The target is the HipA N-terminal subdomain 1 domain-containing protein from bacteria.

Target sequence, possibly a single domain: MRRGNVYYNGQFAGVIEEDDDGTVRFAYDPLYRVDGIPIAFSMPLTDEPYLSDGLPPFFENLVSEGWLRRVQSQTQHIDETDSFGLLLKNGRDLVGAVSVIPAEEDQ

Starting nanobody binder, numbered sequentially along the chain: QLQLVESGGGLVQAGGSMRLSCAASGFISDYSVGWHRQAPGKQRELVAKIFGGSTYYDDSVKGRFTISRDNTKNTVYLQMNSLKVEDTAVYYCAASSPLGGGVKSYWGQGTQVTVSS

Folding the sequences together gives this model.
């Protein structure tokens, strides 16, 4: 299991987790849902977790593509198909309001 | 079942300082913990939040308020400096856990802060 803490404009928004079978779960933090802004139009605030096979599309779109993805894969020693691993490794430097910090590194 | 107890509120002059404490009944290291406030006739609003290595502040309190956490005491603090009459409210400590599929939040009873001119 791998876990990332998801932030929106510096505010903790929720958790994204990958199970050993590749199932990905994103859940908003309950307190964030009180008055937070959805991290994406496609991911409204909800009590229910988002479940998907692999990264939800919004998060997949935050991960690099093409030659840049290949460069990241090679230099960071992460399989090019490991979108979740690339998200965690590069999550501090994403374009836009969302960032993802590996839970084990977020003190 | 996590229980939260706020303390440290009271009456303070404008320009003064006050420190609120939120004591938790268990370990809070994996919780998102925040302070919310509600003034009479207004909606409850987020003031500050701490989770992991990150803090967040509402724009109205940036530079004046500081949230901090002492995991050995299971306590979260809100240091409030340069207080304004507009800061008068009931301040609530709240915690939630994003882990284990839980959607629970826990709230304290609140502590009154009154800023007089």
């Amino acid at each position: 299991m791998r876990r990332g803490n998801v932030y929106y404009n510096g505010q903790f928004a929720g958790v994204i987790e990958e199970d050993d079978d590749g199932t990905v779960r994103f859940a908003y933090d309950p307190l964030y849902r009180v008055d937070g802004i959805p991290i994406a139009f496609s991911m409204p605030l909800t009590d229910e977790p988002y479940l998907s096979d692999g990264l939800p599309p919004f998060f997949e779109n935050l991960v690099s593509e093409g030659w840049l993805r290949r460069v990241q894969s090679q230099t960071q020693h992460i399989d090019e198909t490991d979108s979740f691993g690339l998200l965690l490794k590069n999550g501090r430097d994403l374009v836009g309001a969302v960032s993802v910090i590996p839970a084990e590194e977020d003190q | 079942q996590l229980q939260l107890v706020e303390s440290g509120g009271g009456l303070v002059q404008a320009g003064g300082s006050m420190r609120l404490s939120c004591a938790a009944s268990g370990f809070i290291s994996d919780y998102s913990v925040g302070w919310h406030r509600q003034a009479p006739g207004k909606q409850r609003e987020l003031v500050a939040k701490i989770f992991g290595g990150s803090t967040y502040y509402d724009d109205s309190v940036k530079g004046r308020f500081t949230i901090s956490r002492d995991n050995t005491k299971n306590t979260v603090y809100l240091q409030m400096n340069s207080l304004k009459v507009e800061d008068t409210a009931v301040y609530y400590c709240a915690a939630s856990s994003p882990l284990g599929g839980g959607v629970k939040s826990y709230w304290g009873q609140g502590t009154q802060v009154t800023v007089s001119s």

All structures and changes in binding described here are computed predictions, not measurements.

Does the binder with K49R+G52D+S96E bind less or more avidly than its parent, the starting design?

Far less avidly, the prediction says, so the parent stays, as it does whenever a trial brings no gain. Binder K49 hydrogen-bonds to target Q11, binder G52 grazes target D106 and Q107, and binder S96 hydrogen-bonds to target D29. The variant cannot be placed reliably. Glutamate may repel D29, but the trial isolates no single substitution.

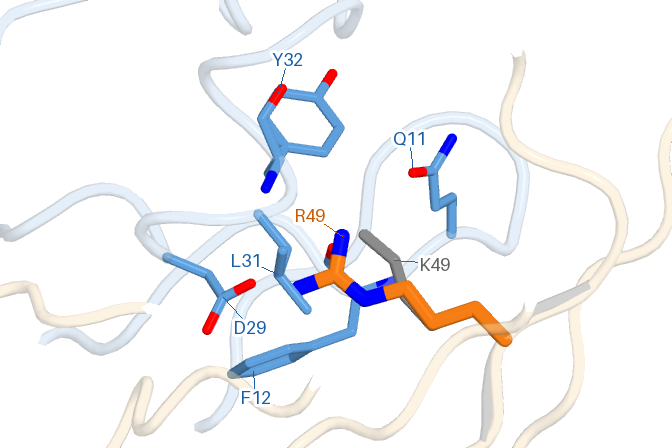
K49R overlaid on the parent's pose near target Q11 and F12, with the old side chain gray, the new one orange and target residues blue. Dashes in these pictures mark polar contacts in a single prediction; the text follows the consensus of the predictions, so the two can differ.

Does G52E make the binder stick better?

No, predicted binding is worse. This CDR2 glycine lies at the edge of the target's last residues, D106 and Q107, and the glutamate's contacts are uncertain. An acid with no new positive charge to balance it may suit that acidic tail poorly.

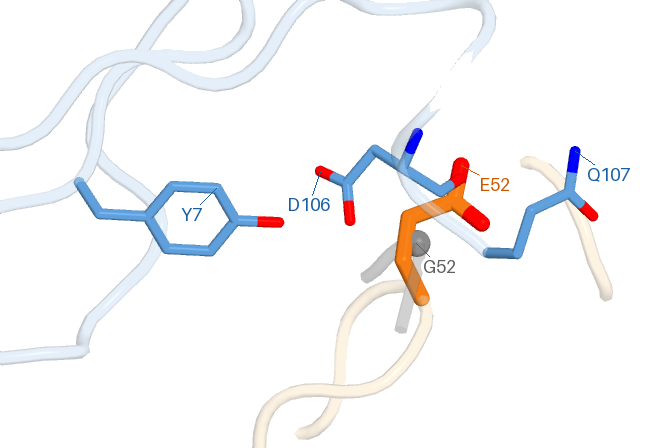
G52E with target Y7, D106 and Q107.

Is the binder improved by G53E?

It appears not; modelled binding worsens greatly. The backbone of binder G53 hydrogen-bonds to target D106, whereas the variant finds no dependable fit. Repulsion between the new glutamate and that aspartate is a plausible cause.

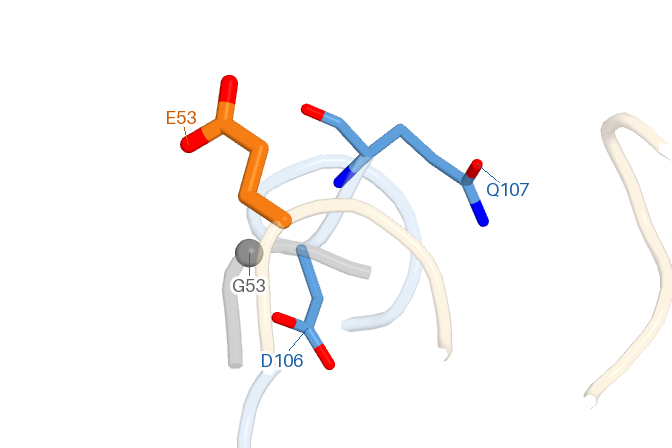
G53E beside target D106 and Q107.

How is binding affected by P98L?

Very negatively, in the prediction. P98, in the binder's CDR3, rests against target F12 and V15. Leucine is hydrophobic enough for such neighbours, yet no clear binding geometry emerges. Proline's compact ring and its restraint on the backbone may matter more than greasiness.

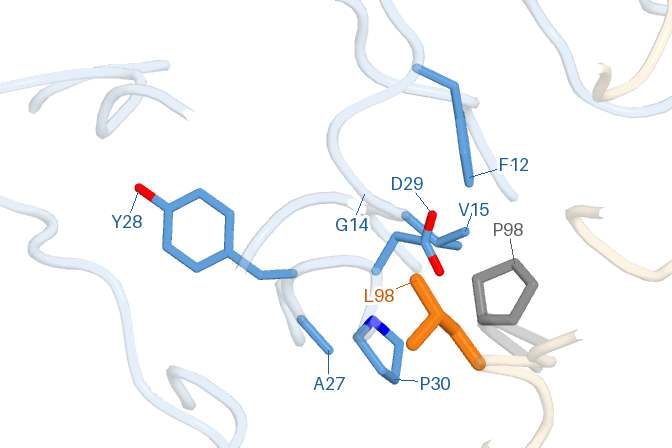
P98L near target F12, V15 and D29.

Does the K104I variant bind less or more avidly than the parent?

It is predicted to bind far less avidly. Binder K104 only brushes target P30, and the variant's placement is unresolved, so the contacts do not explain so large a loss.

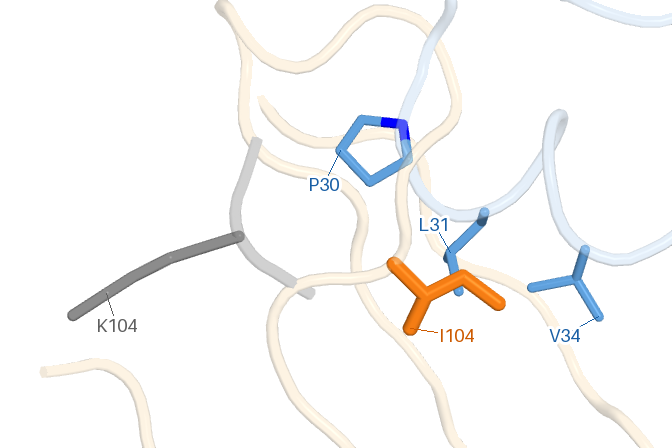
K104I overlaid on the parent's pose, with target P30, L31 and V34.

Would K49L+L99N+G102I help the binder stick?

No, expected binding is much worse. In the parent, K49 bonds to target Q11, L99 lies against target R3, and G102 skims target P30. The new contacts are unknown, but leucine cannot make lysine's side-chain hydrogen bond, and asparagine offers less nonpolar surface to the stem of R3. Any of the substitutions could contribute.

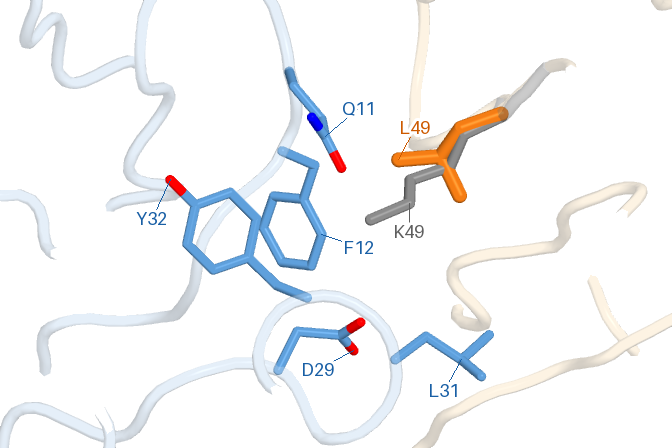
K49L overlaid on the parent's pose near target Q11, F12 and L31.

Is F51Y an improvement?

It appears not; predicted binding hardly changes, and the parent keeps F51. Either ring sits against target N5 and F12, and the binder's backbone hydrogen bond to target Y7 persists. The shared aromatic ring seems to do the work, with the hydroxyl adding little.

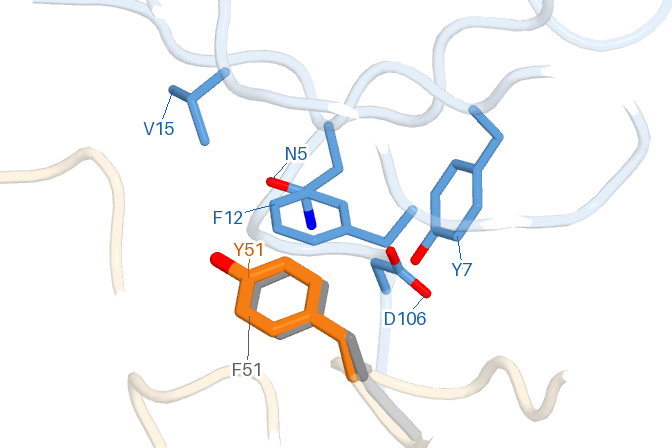
F51Y among target N5, Y7 and F12.

What does S54I do to binding?

It sharply weakens predicted binding. Binder S54 nestles against target Y7, and with isoleucine the complex has no trustworthy arrangement. A larger, branched side chain may crowd the tyrosine, or serine's polar hydroxyl may be missed.

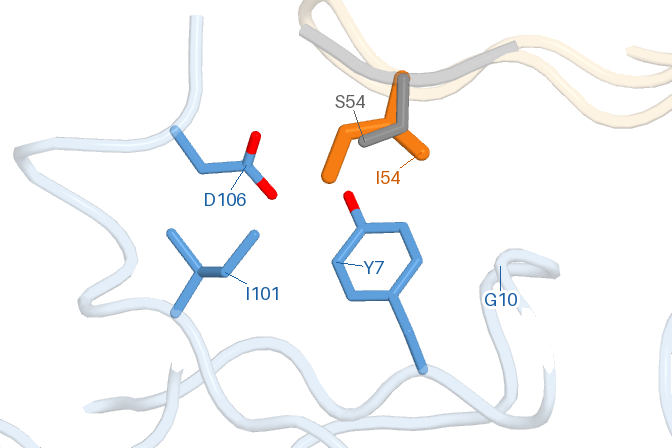
S54I overlaid on the parent's pose, with target Y7, G10 and D106.

Is binding less or more avid with K49H+Y56Q+S96M?

Much less avid, as modelled. Binder K49 and Y56 both meet target Q11, while binder S96 sits by target D29, P30 and L31. The variant's contacts cannot be assigned. Histidine's shorter reach, the loss of tyrosine's ring and methionine's bulk are all possible causes that this trial cannot separate.

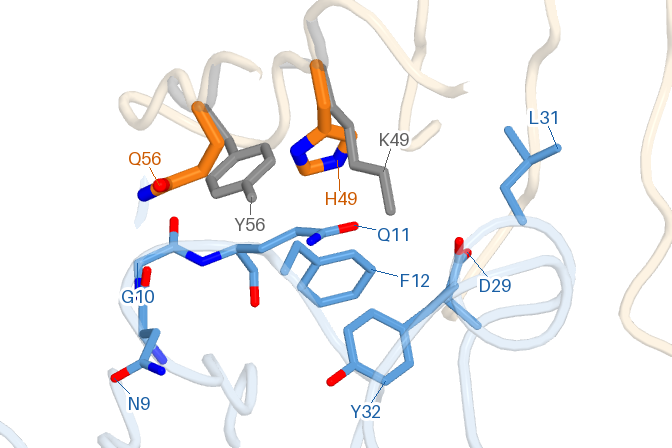
K49H and Y56Q overlaid on the parent's pose around target G10, Q11 and F12.

Does P98W give the binder a better grip?

No, computed binding is far worse. Tryptophan brings a large double ring to the spot where proline meets target F12 and V15, and no convincing fit results. As with leucine, extra hydrophobic surface apparently cannot replace proline's shape.

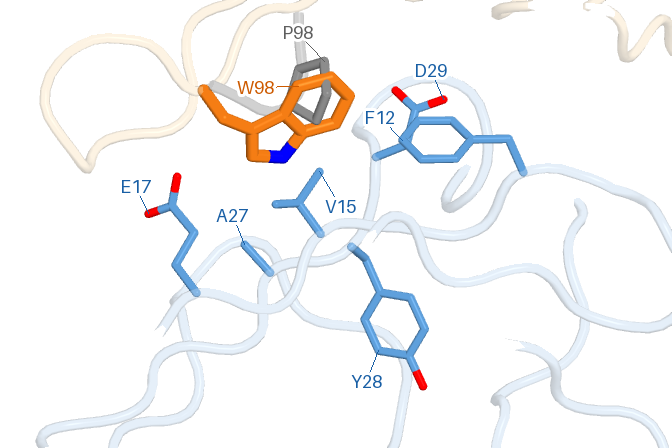
P98W near target F12, V15 and E17.

Is the binder improved by G52W+G53N+Y56H?

It appears not; predicted binding falls steeply. The parent's G52 and G53 lie by the target's tail, with G53 bonded to target D106, and its Y56 leans on target Q11. Where the variant sits is unclear. Filling out both glycines while shrinking the tyrosine may disturb the fit of CDR2, though no one substitution can be blamed.

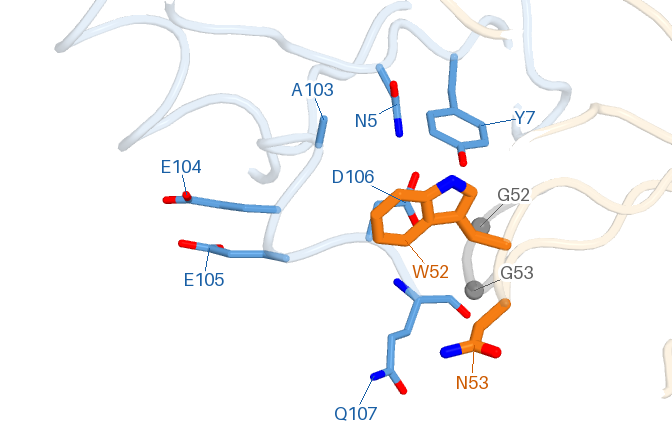
G52W and G53N overlaid on the parent's pose, with target Y7, D106 and Q107.

How is binding affected by S96A?

Very positively, in the prediction, and this variant becomes the parent. Alanine gives up serine's hydrogen bond to target D29 but stays against target P30 and L31. Binder S32 now hydrogen-bonds to D29, the backbone of binder V103 bonds to target R33, and binder W107 trades target L31 for V34. The backbone bond from binder F51 to target Y7 is lost.

A small nonpolar side chain probably suits the proline and leucine surface better, while another residue satisfies the aspartate. Removing a hydrogen bond can evidently pay when the surrounding interface readjusts.

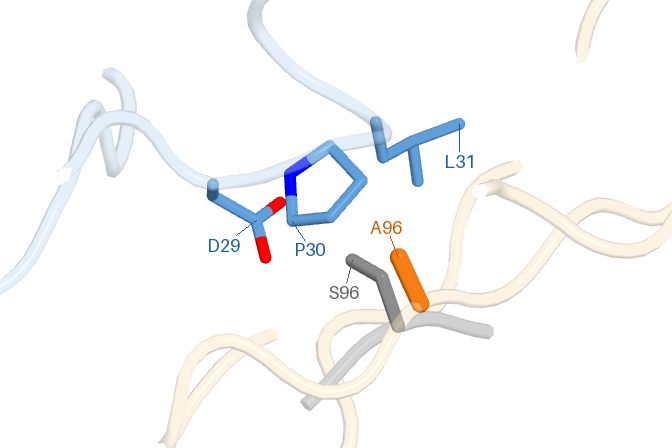
S96A beside target D29, P30 and L31.

Does S97Y+L99S+K104S bind less or more avidly than this new parent?

Far less avidly, by prediction. Binder S97 and K104 have only glancing contact around target P30, while binder L99 lies along target R3. The variant settles into no reliable position. Serine may sacrifice the leucine's packing, or tyrosine may distort CDR3, but their effects are confounded with that of K104S.

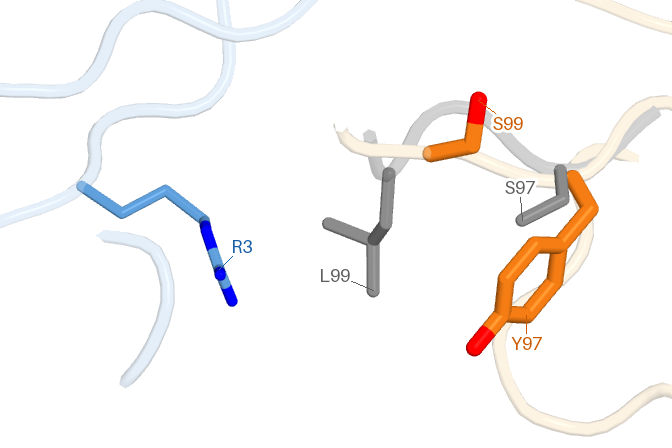
L99S and S97Y overlaid on the parent's pose, with target R3.

Does G52E+G53R+S97Y make the binder stick better?

No, modelled binding is much worse. The parent's G53 uses its backbone to hydrogen-bond to target D106 and Q107, its G52 grazes the same residues, and its S97 skims target D29 and P30. With no credible model of the new contacts, the loss could arise in CDR2, CDR3 or both.

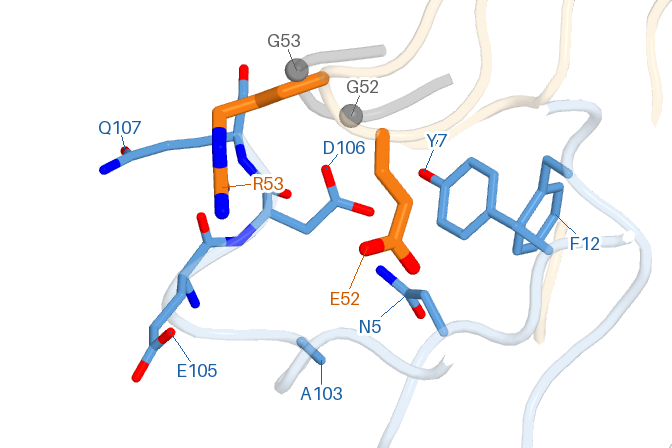
G53R and G52E overlaid on the parent's pose near target E105, D106 and Q107.

Does S32L+G52L+Y56L improve the binder?

It appears not; expected binding drops a long way. Binder S32 touches target F12 and bonds to target D29, binder G52 borders the tail, and binder Y56 rests on target Q11. The leucines cannot be located with confidence. Losing the serine's hydroxyl might leave D29 without a partner, although the other substitutions may matter as much.

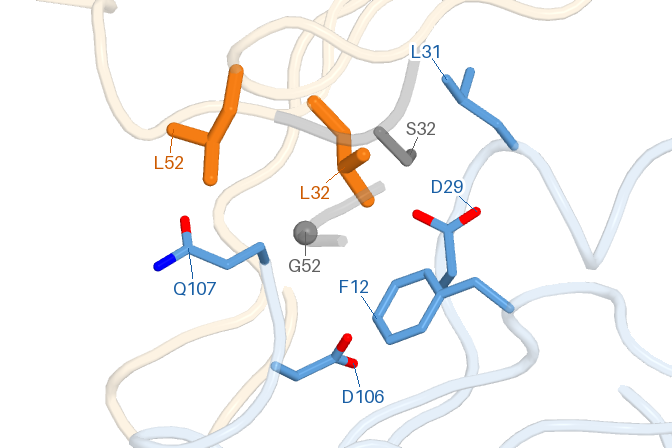
S32L and G52L with target F12, D29, D106 and Q107.

How does binding respond to G52D+P98V+K104V?

Very poorly, as computed. Binder P98 lies against target F12, V15 and D29, whereas binder G52 and K104 scarcely reach the target. The variant's geometry is uncertain. Each position has already suffered from a different single substitution, so several effects may combine here.

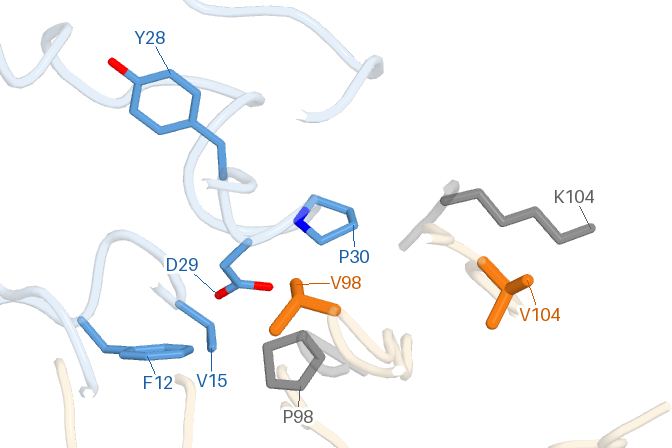
P98V and K104V near target F12, V15, D29 and P30.

With P98V alone, is binding less or more avid?

Far less avid, the prediction says. Valine still meets target F12, V15 and D29. Binder K49 gains a salt bridge to D29 and binder V103 gains contact with target P30, but the backbone bonds from binder G53 to target D106 and from V103 to target R33 disappear. The local contacts do not explain the loss. Together with the leucine and tryptophan trials, it suggests that proline holds a loop shape on which the wider interface depends.

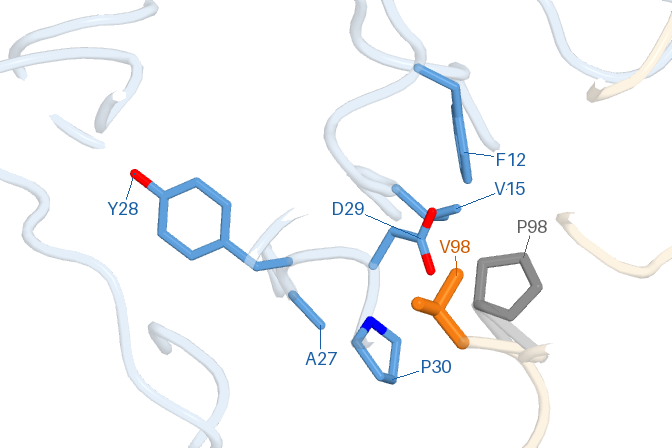
P98V among target F12, V15 and D29.

Would G52E+G53R+K104R help the binder stick?

Yes, predicted binding improves, and these substitutions are kept. Binder E52 now lies against target D106 and Q107, which glycine only grazed. Binder R53 replaces glycine's backbone bonds with packing on Q107 and a hydrogen bond to that residue's backbone. Binder R104 just brushes target P30 and R33, while H36 in the binder's framework gains a hydrogen bond to target D35.

Arginine at 53 may offset the neighbouring glutamate's charge beside the acidic tail, but no substitution can take sole credit. The same CDR2 pair fares badly when accompanied by S97Y instead of K104R, so its value depends on context.

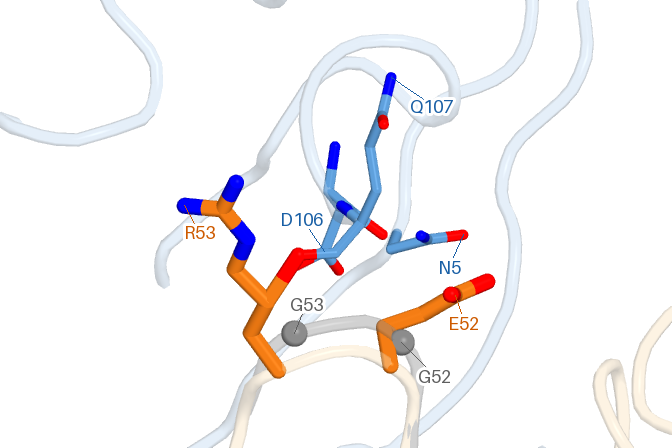
G53R and G52E with target N5, D106 and Q107.

Which design comes out best overall?

It carries G52E+G53R+S96A+K104R, has a confidently modelled interface, and is predicted to bind far better than the starting design.

Final sequence: QLQLVESGGGLVQAGGSMRLSCAASGFISDYSVGWHRQAPGKQRELVAKIFERSTYYDDSVKGRFTISRDNTKNTVYLQMNSLKVEDTAVYYCAAASPLGGGVRSYWGQGTQVTVSS

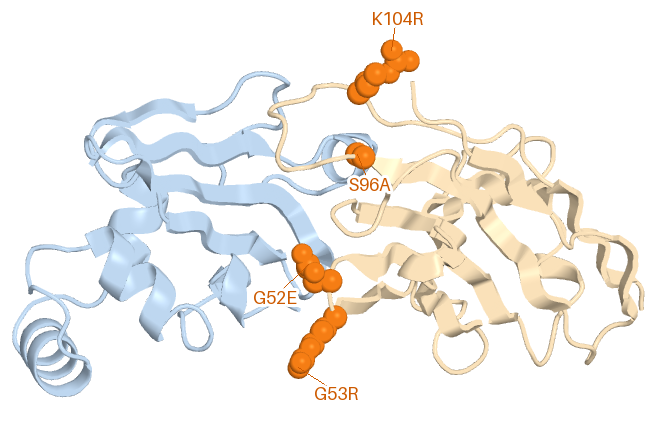
The whole final complex, with the target pale blue, the binder pale orange and side chains that differ from the start as orange spheres.

What does this target want from a binder?

In CDR3, the predictions favor a small nonpolar residue at 96 against target P30 and L31, the clearest single gain, and proline at 98 by target F12 and D29. Binder L99 covers target R3 and V15, and the backbone of binder V103 bonds to target R33.

In CDR2, they favor an aromatic ring at 51 against target N5 and F12, and a small polar serine at 54 beside target Y7. Binder E52 and R53 engage the target's tail and are favored together with R104. The best design also keeps K49 and Y56 at target Q11, S32 and H36 as hydrogen-bond partners for target D29 and D35, and W107 against target V34, although none of these is tested alone.

The predictions argue against replacing binder P98, placing isoleucine at 54 or 104, and adding a lone acid at 52 or 53. Tyrosine at 97 and long side chains at 96 are also suspect, though that evidence comes only from combined substitutions.